Scientist: The target is a WXG100-family protein from Nocardioides. The site runs along its helices and includes a connecting loop, and the binder is a 93-residue, three-helix miniprotein.

Target sequence: MSNSMQGMDTDQGREVGQNMGSQAGQVAGMVSSISAMIQGLKWTGSDRETFESDWSGSFAPQANNASQTLEEQGRTLVWHADRQDAASS

Starting binder: DEDSEELARIIRFLTEPPSDNPGGDRDGAKIFLETLIKFIELILRWVDRLIKILDDEDDDEAKAKLKRYKSKLKRRKSKAERKLRRVERKEKQ

Structure prediction before any mutation:
């Protein structure tokens, strides 16, 4: 009888939300690790400039935005689970 | 380019549920795992590009570090793929 929308199992919903938060951290961590590696390289030339511009100017901000979105959705699921538990007590 | 377009699709997918009434907890986990796998694939393409650039620079230490990180990412992708298969098996029950 546990359905995710109207009779959501709040323990499952909370776990999914927490997992989304953990996975958002993995996305942000991967972006941060690559950014740090790029900054630590001793290299020059147009290939470096193009790669760094595309990474720092486009891909990384969008990937961090995706990470923030996942985190926000995860918090929303936890909030709904907590609110559902409060309403049921 | 293709990576930017795919990342935009990932962001759109994350912000727009596939239906008006999103599925159960299993549907949410499936969507998230599919998104994580696609994101890791995009990261792997960027890592490969960087390794190729470093081939021209003869920086063996940096290349080795990036290849180890690539292996780590491949293991994370495989782990996510196994979790996705488990979720899909339970969905068929």
């Amino acid at each position: 009888m546990s359905n995710s929308m109207q009779g959501m199992d709040t323990d499952q919903g909370r776990e999914v939300g927490q997992n989304m938060g953990s996975q958002a951290g993995q996305v942000a961590g991967m972006v941060s690790s690559i950014s740090a590696m790029i900054q630590g390289l001793k290299w020059t030339g147009s290939d470096r400039e193009t790669f760094e511009s595309d990474w720092s100017g486009s891909f990384a901000p969008q990937a961090n935005n995706a990470s923030q979105t996942l985190e926000e959705q995860g918090r929303t699921l936890v909030w709904h689970a907590d609110r559902q538990d409060a309403a049921s007590s | 380019d293709e990576d930017s377009e795919e990342l935009a699709r990932i962001i759109r997918f994350l912000t727009e549920p596939p239906s008006d009434n999103p599925g159960g907890d299993r549907d949410g986990a499936k969507i998230f795992l599919e998104t994580l796998i696609k994101f890791i694939e995009l990261i792997l393409r960027w890592v490969d590009r960087l390794i190729k650039i470093l081939d021209d620079e003869d920086d063996d230490e940096a290349k080795a570090k990036l290849k180890r990180y690539k292996s780590k990412l491949k293991r994370r992708k495989s782990k996510a793929e196994r979790k996705l298969r488990r979720v899909e098996r339970k969905e068929k029950q």

Colleague: Every structure and binding outcome here is computed, not measured. Each variant is compared with the parent sequence, the best design so far.

Scientist: What does A8Y/F32I/I43Y do to the binder?

Colleague: It is predicted to be harmful. Binder Phe32 originally rests on target Met20 and Leu70, and Ile43 on target Trp55 and Phe59, while Ala8 only grazes the site. The variant has no reliable pose, so contacts cannot explain the loss.

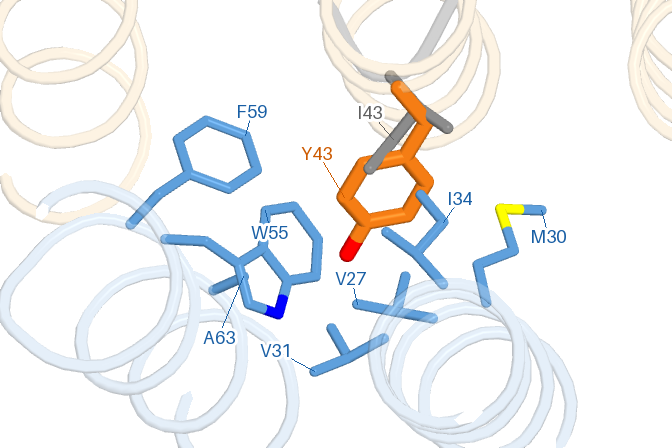
I43Y near target Trp55 and Phe59, with the old side chain gray, the new one orange and target residues blue. Here and below, any dashes link polar atoms that lie close in one sampled model; only those that persist from model to model count as bonds in the text.

Scientist: And F39Y, in helix 2?

Colleague: Predicted binding is much stronger, and this becomes the parent sequence. The binder shifts. Its ring keeps target Val27 and Ala63, trades Met30 and Phe59 for Ala66, Ser67 and Leu70, and hydrogen-bonds to the Ala63 backbone. The added hydroxyl may favor this new seating.

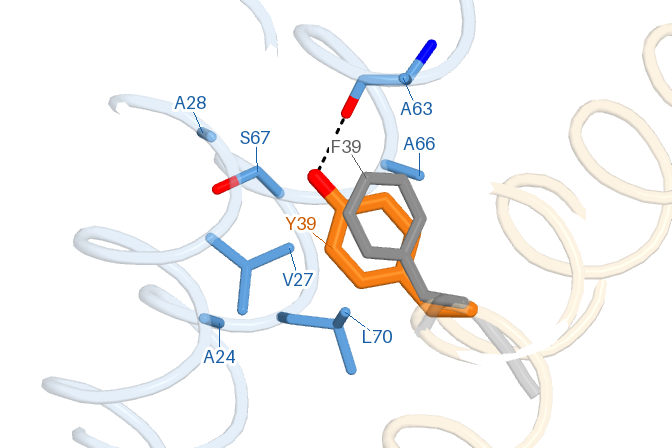
F39Y, with the old binder laid onto the new pose, near target Val27, Ala63 and Leu70.

Scientist: What about P18M/F32L?

Colleague: The pair is predicted to boost binding and is carried forward. Binder loop position 18 has no stable contact either way. Leu32 keeps target Gln73 and Leu77 but gives up the phenylalanine's Val16, Met20, Leu70 and Gly74. Binder Ser4 and Lys90 gain contacts, though nothing clearly accounts for the improvement.

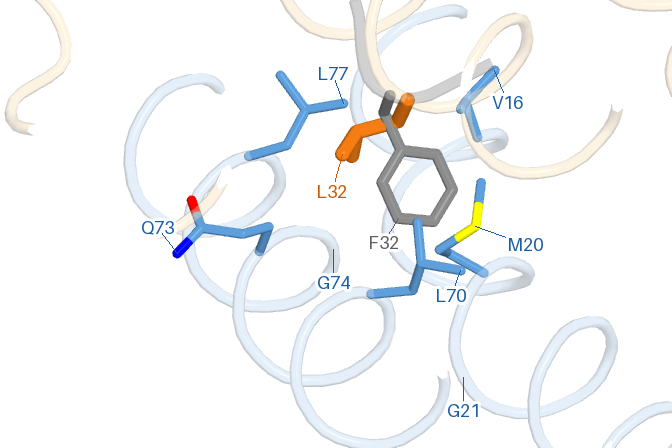
F32L beside target Met20, Gln73 and Leu77.

Scientist: How does D3R/W46V/L50I fare?

Colleague: It is expected to be a far weaker binder. Position 3 still touches target Phe59. Binder Trp46 lies across target Phe51, Asp54, Trp55 and Phe59, whereas valine misses Asp54, and Ile50 exchanges target Trp43 for Trp55. Removing a broad ring from this aromatic patch is a plausible cause, though not an isolated one.

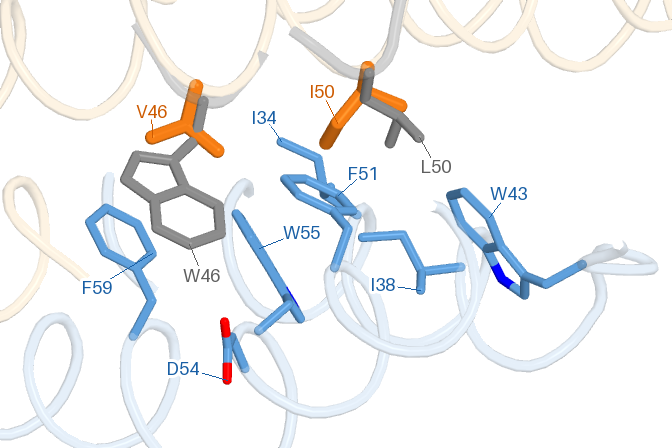
W46V/L50I among target Trp43, Phe51, Trp55 and Phe59.

Scientist: Suppose helix 3 takes A80H.

Colleague: That is predicted to be very harmful. Binder Ala80 has no lasting target contact, and with histidine the complex cannot be placed reliably, so the reason is unclear.

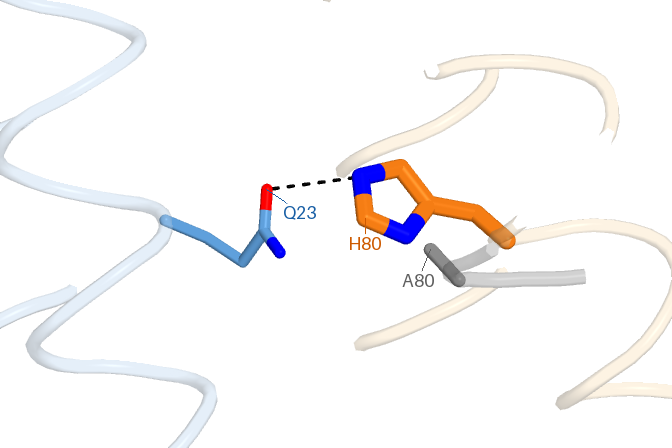
A80H near target Gln23.

Scientist: And D25L/Y39L/Y69I?

Colleague: Predicted binding is stronger, making this the parent sequence. Binder Asp25 only brushes the target, but leucine settles against target Thr10, Leu77, His80, Ala81 and Gln84. Leu39 loses the hydrogen bond while keeping target Val27, Ala63 and Ala66, and Ile69 retains only target Ile34. The new nonpolar packing at 25 may outweigh those losses.

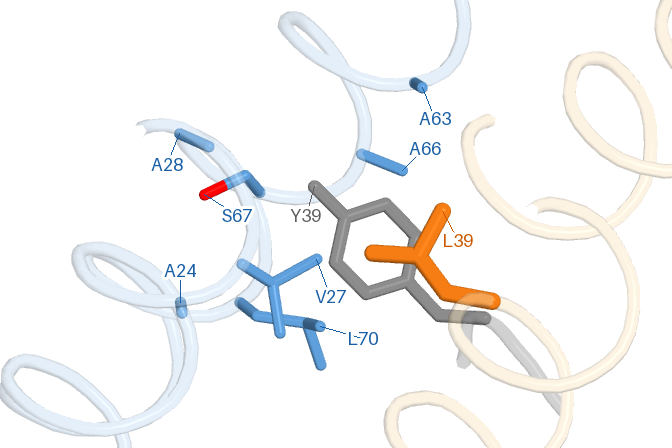
Y39L against target Val27, Ala63 and Ala66.

Scientist: What happens with L14Q/L32W?

Colleague: These swaps are predicted to diminish binding. Binder Trp32 reaches more of the target, including a hydrogen bond to the Leu70 backbone. Gln14, however, leaves target Thr69 and Leu70 for Gln73. Losing leucine's hydrophobic cover could be costly, or tryptophan may be too bulky.

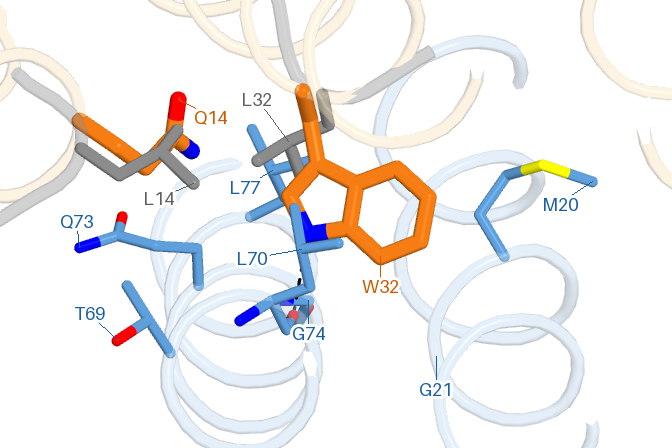
L32W/L14Q around target Thr69, Leu70 and Gln73.

Scientist: Does I53F matter?

Colleague: It is predicted to be harmless, without a gain, so the parent sequence stays. The ring keeps isoleucine's contacts with target Trp43 and Phe51 and adds Asp47. Either hydrophobic side chain seems adequate.

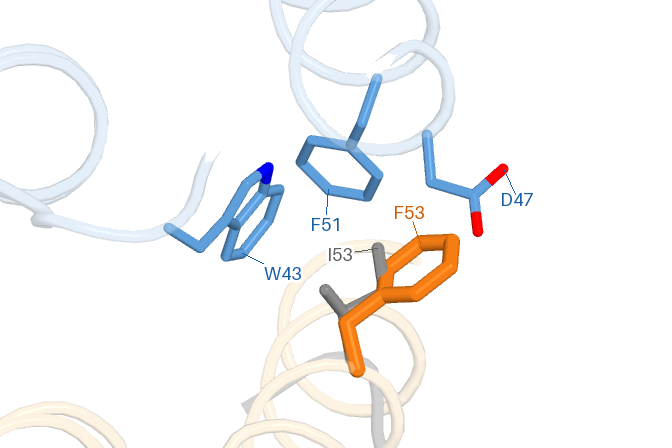
I53F beside target Trp43, Asp47 and Phe51.

Scientist: How about L36K/L39F/K65P?

Colleague: Predicted binding is much weaker. The pose moves, and binder Lys36 abandons target Met20, Gln23 and Leu70 for a hydrogen bond to Gln26. Phe39 holds only target Val27, while position 65 stays on target Met37. A charge in a largely nonpolar patch could be responsible, as could proline disturbing helix 3.

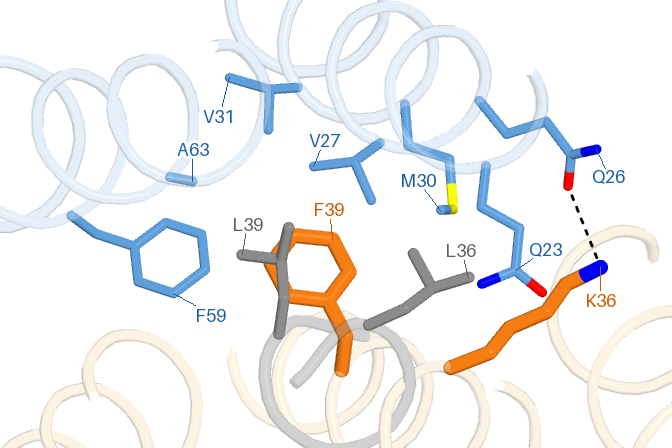
L39F/L36K near target Gln23, Gln26 and Val27.

Scientist: And L50F/I53L?

Colleague: Predicted binding is essentially unchanged. Binder Phe50 adds target Ile34, Met37 and Leu41 to Ile38, Trp43 and Phe51, and Leu53 packs as isoleucine does. Binder Leu54 loses target Leu41, so the packing may simply be redistributed.

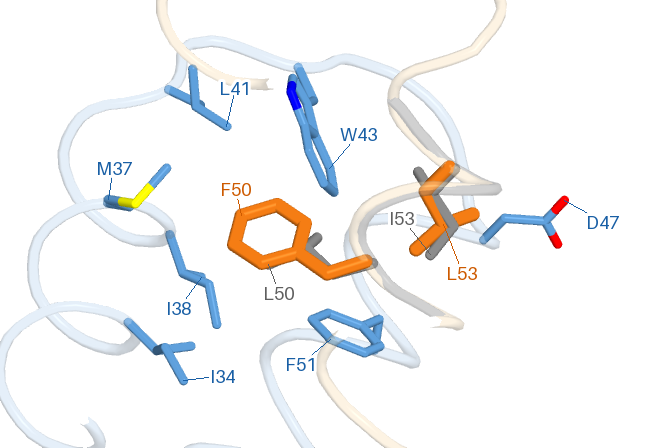
L50F/I53L among target Ile38, Leu41, Trp43 and Phe51.

Scientist: What comes of L32A/K72Q?

Colleague: The pair is predicted to be neutral. Binder Ala32 only skims target Met20, Gln73 and Leu77, where leucine packs, and Gln72 keeps lysine's contact with target Met30. Bulk at 32 appears dispensable here.

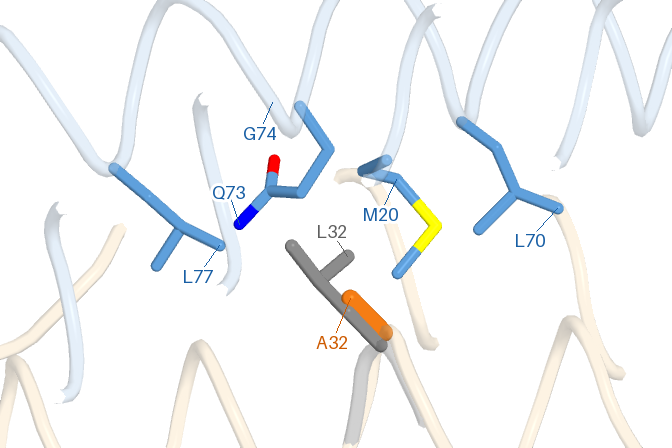
L32A facing target Met20, Gln73 and Leu77.

Scientist: And A29M/K74L/R86E?

Colleague: It is expected to bind about as well as the parent sequence. Binder Met29 extends from target Val16 to Gln12 and Gly13, with no evident benefit. Position 74 stays clear of the target, and 86 only grazes it with either charge.

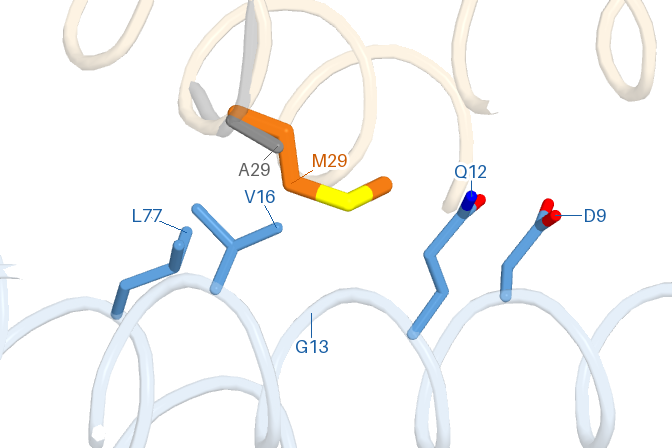
A29M near target Gln12, Gly13 and Val16.

Scientist: What does L50M/K83R/K90R change?

Colleague: Predicted binding stays about level. Binder Met50 trades target Trp43 for Ile34. The lysines hardly reach the target, whereas Arg83 forms a salt bridge with target Glu15 and Arg90 lies on target Met8 and Gln12. Water may compete for such polar contacts, limiting their value.

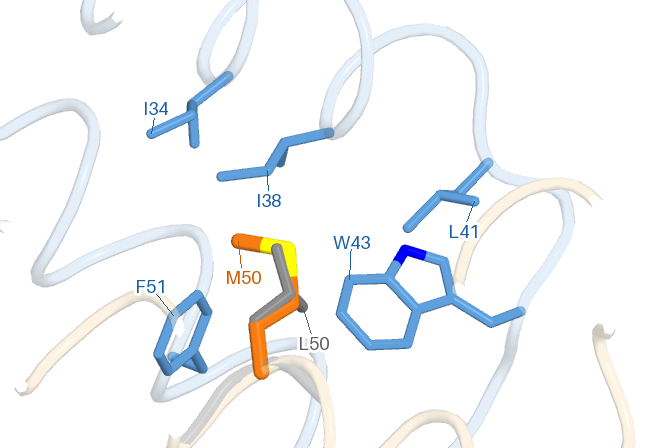
L50M among target Ile34, Ile38, Trp43 and Phe51.

Scientist: What about A80H on the current parent sequence?

Colleague: Here it is predicted to be harmless, though no improvement. Unlike alanine, binder His80 packs against and hydrogen-bonds to target Gln23, which binder Leu36 stops touching. The contrast with the earlier result suggests that this swap depends on the surrounding sequence.

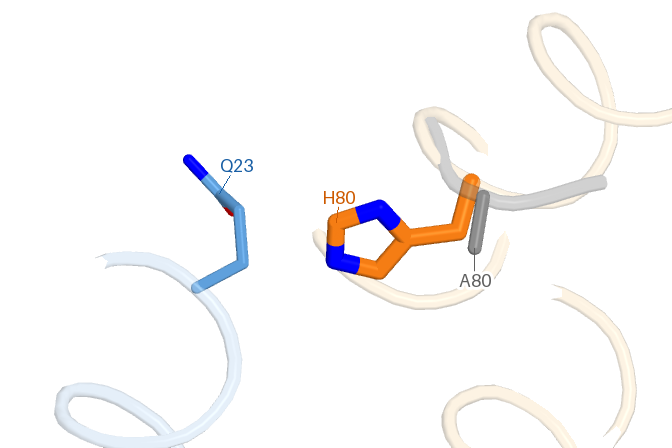
A80H beside target Gln23.

Scientist: And R76I?

Colleague: The swap is predicted to be neutral. Binder Arg76 hydrogen-bonds to target Gln23 and Gln26, while isoleucine packs against Gln26 and Val27. Nonpolar contact may compensate for the lost bonds.

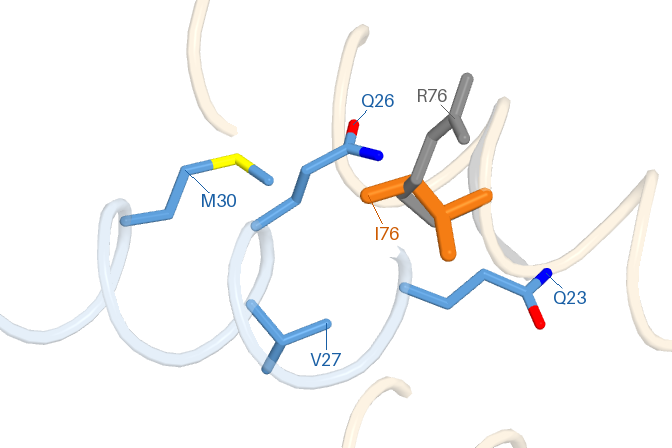
R76I near target Gln23, Gln26 and Val27.

Scientist: How does T15I/K79D/K83R compare?

Colleague: Predicted binding hardly moves. Binder positions 15 and 79 remain on the fringe of the interface. Arg83 again pairs with target Glu15 and also hydrogen-bonds to Asn19, but binder Arg76 loses its bond to target Gln26, perhaps offsetting that.

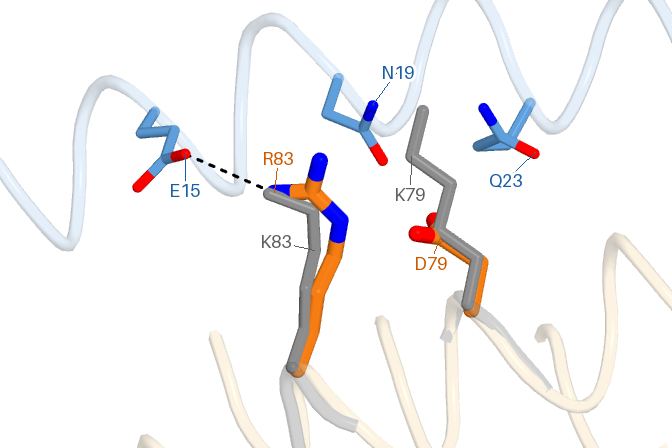
K83R/K79D near target Glu15, Asn19 and Gln23.

Scientist: And I11T/G28K/L42F?

Colleague: The combination is predicted to be helpful and is kept. In helix 1, binder Thr11 replaces packing on target Asn65 and Ala66 with a hydrogen bond to Gln62 and contact with Thr69. Lys28 reaches where glycine scarcely can, lying on target Leu77 and hydrogen-bonding to Gln73. Phe42 stays on target Phe59. The polar groups may suit these glutamines, and replacing glycine may steady helix 2, but no swap can take sole credit.

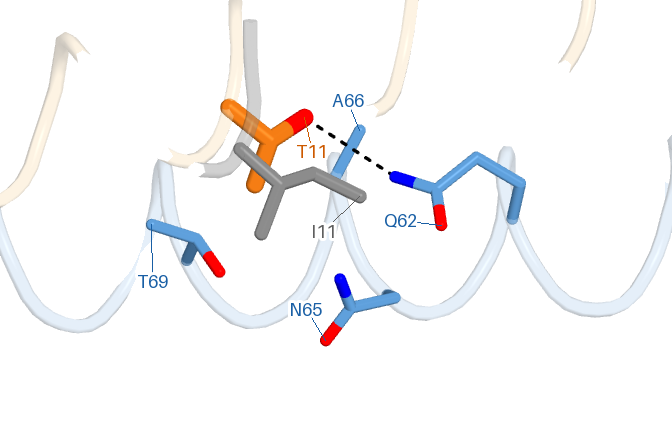
I11T near target Gln62, Asn65, Ala66 and Thr69.

Scientist: Which design is best overall?

Colleague: That last variant, which carries I11T/P18M/D25L/G28K/F32L/F39L/L42F/Y69I relative to the start. It is expected to be a far stronger binder than the starting design, and its interface is modelled with confidence.

Final binder: DEDSEELARITRFLTEPMSDNPGGLRDKAKILLETLIKLIEFILRWVDRLIKILDDEDDDEAKAKLKRIKSKLKRRKSKAERKLRRVERKEKQ

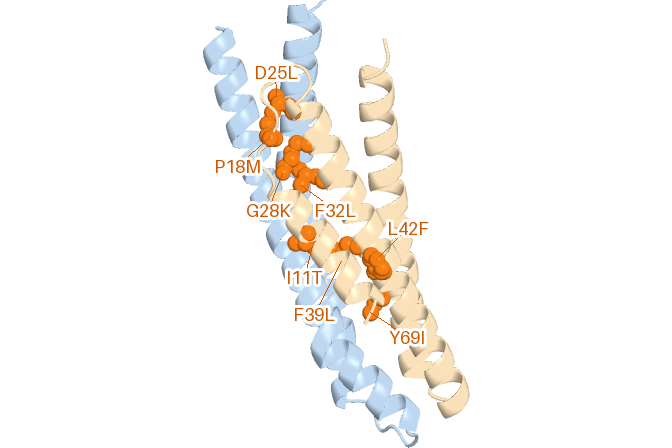
The final complex, with the target pale blue, the binder pale orange and side chains that differ from the start as orange spheres.

Scientist: So what does this target want from a binder?

Colleague: The predictions favor a long hydrophobic stripe on helix 2. Binder Leu25 covers the area around target Leu77, Leu36 meets target Met20 and Leu70, and leucine or tyrosine at 39 fits by target Val27 and Ala63. Binder Phe42, Ile43, Trp46, Leu50 and Ile53 cover the target's aromatic patch of Trp43, Phe51, Trp55 and Phe59, with some choice of hydrophobic residue at 50 and 53.

On the flanks, they favor binder Leu7 and Leu14 along the target helix bearing Ala66 and Leu70, with binder Thr11 and Lys28 as polar partners for target Gln62 and Gln73. Extra bulk at binder position 32 or a salt bridge from 83 brings no evident gain.

They argue against shrinking binder Trp46, making 14 or 36 polar, returning to phenylalanine at 39, or putting proline in helix 3, although each of those warnings comes from a variant with several swaps.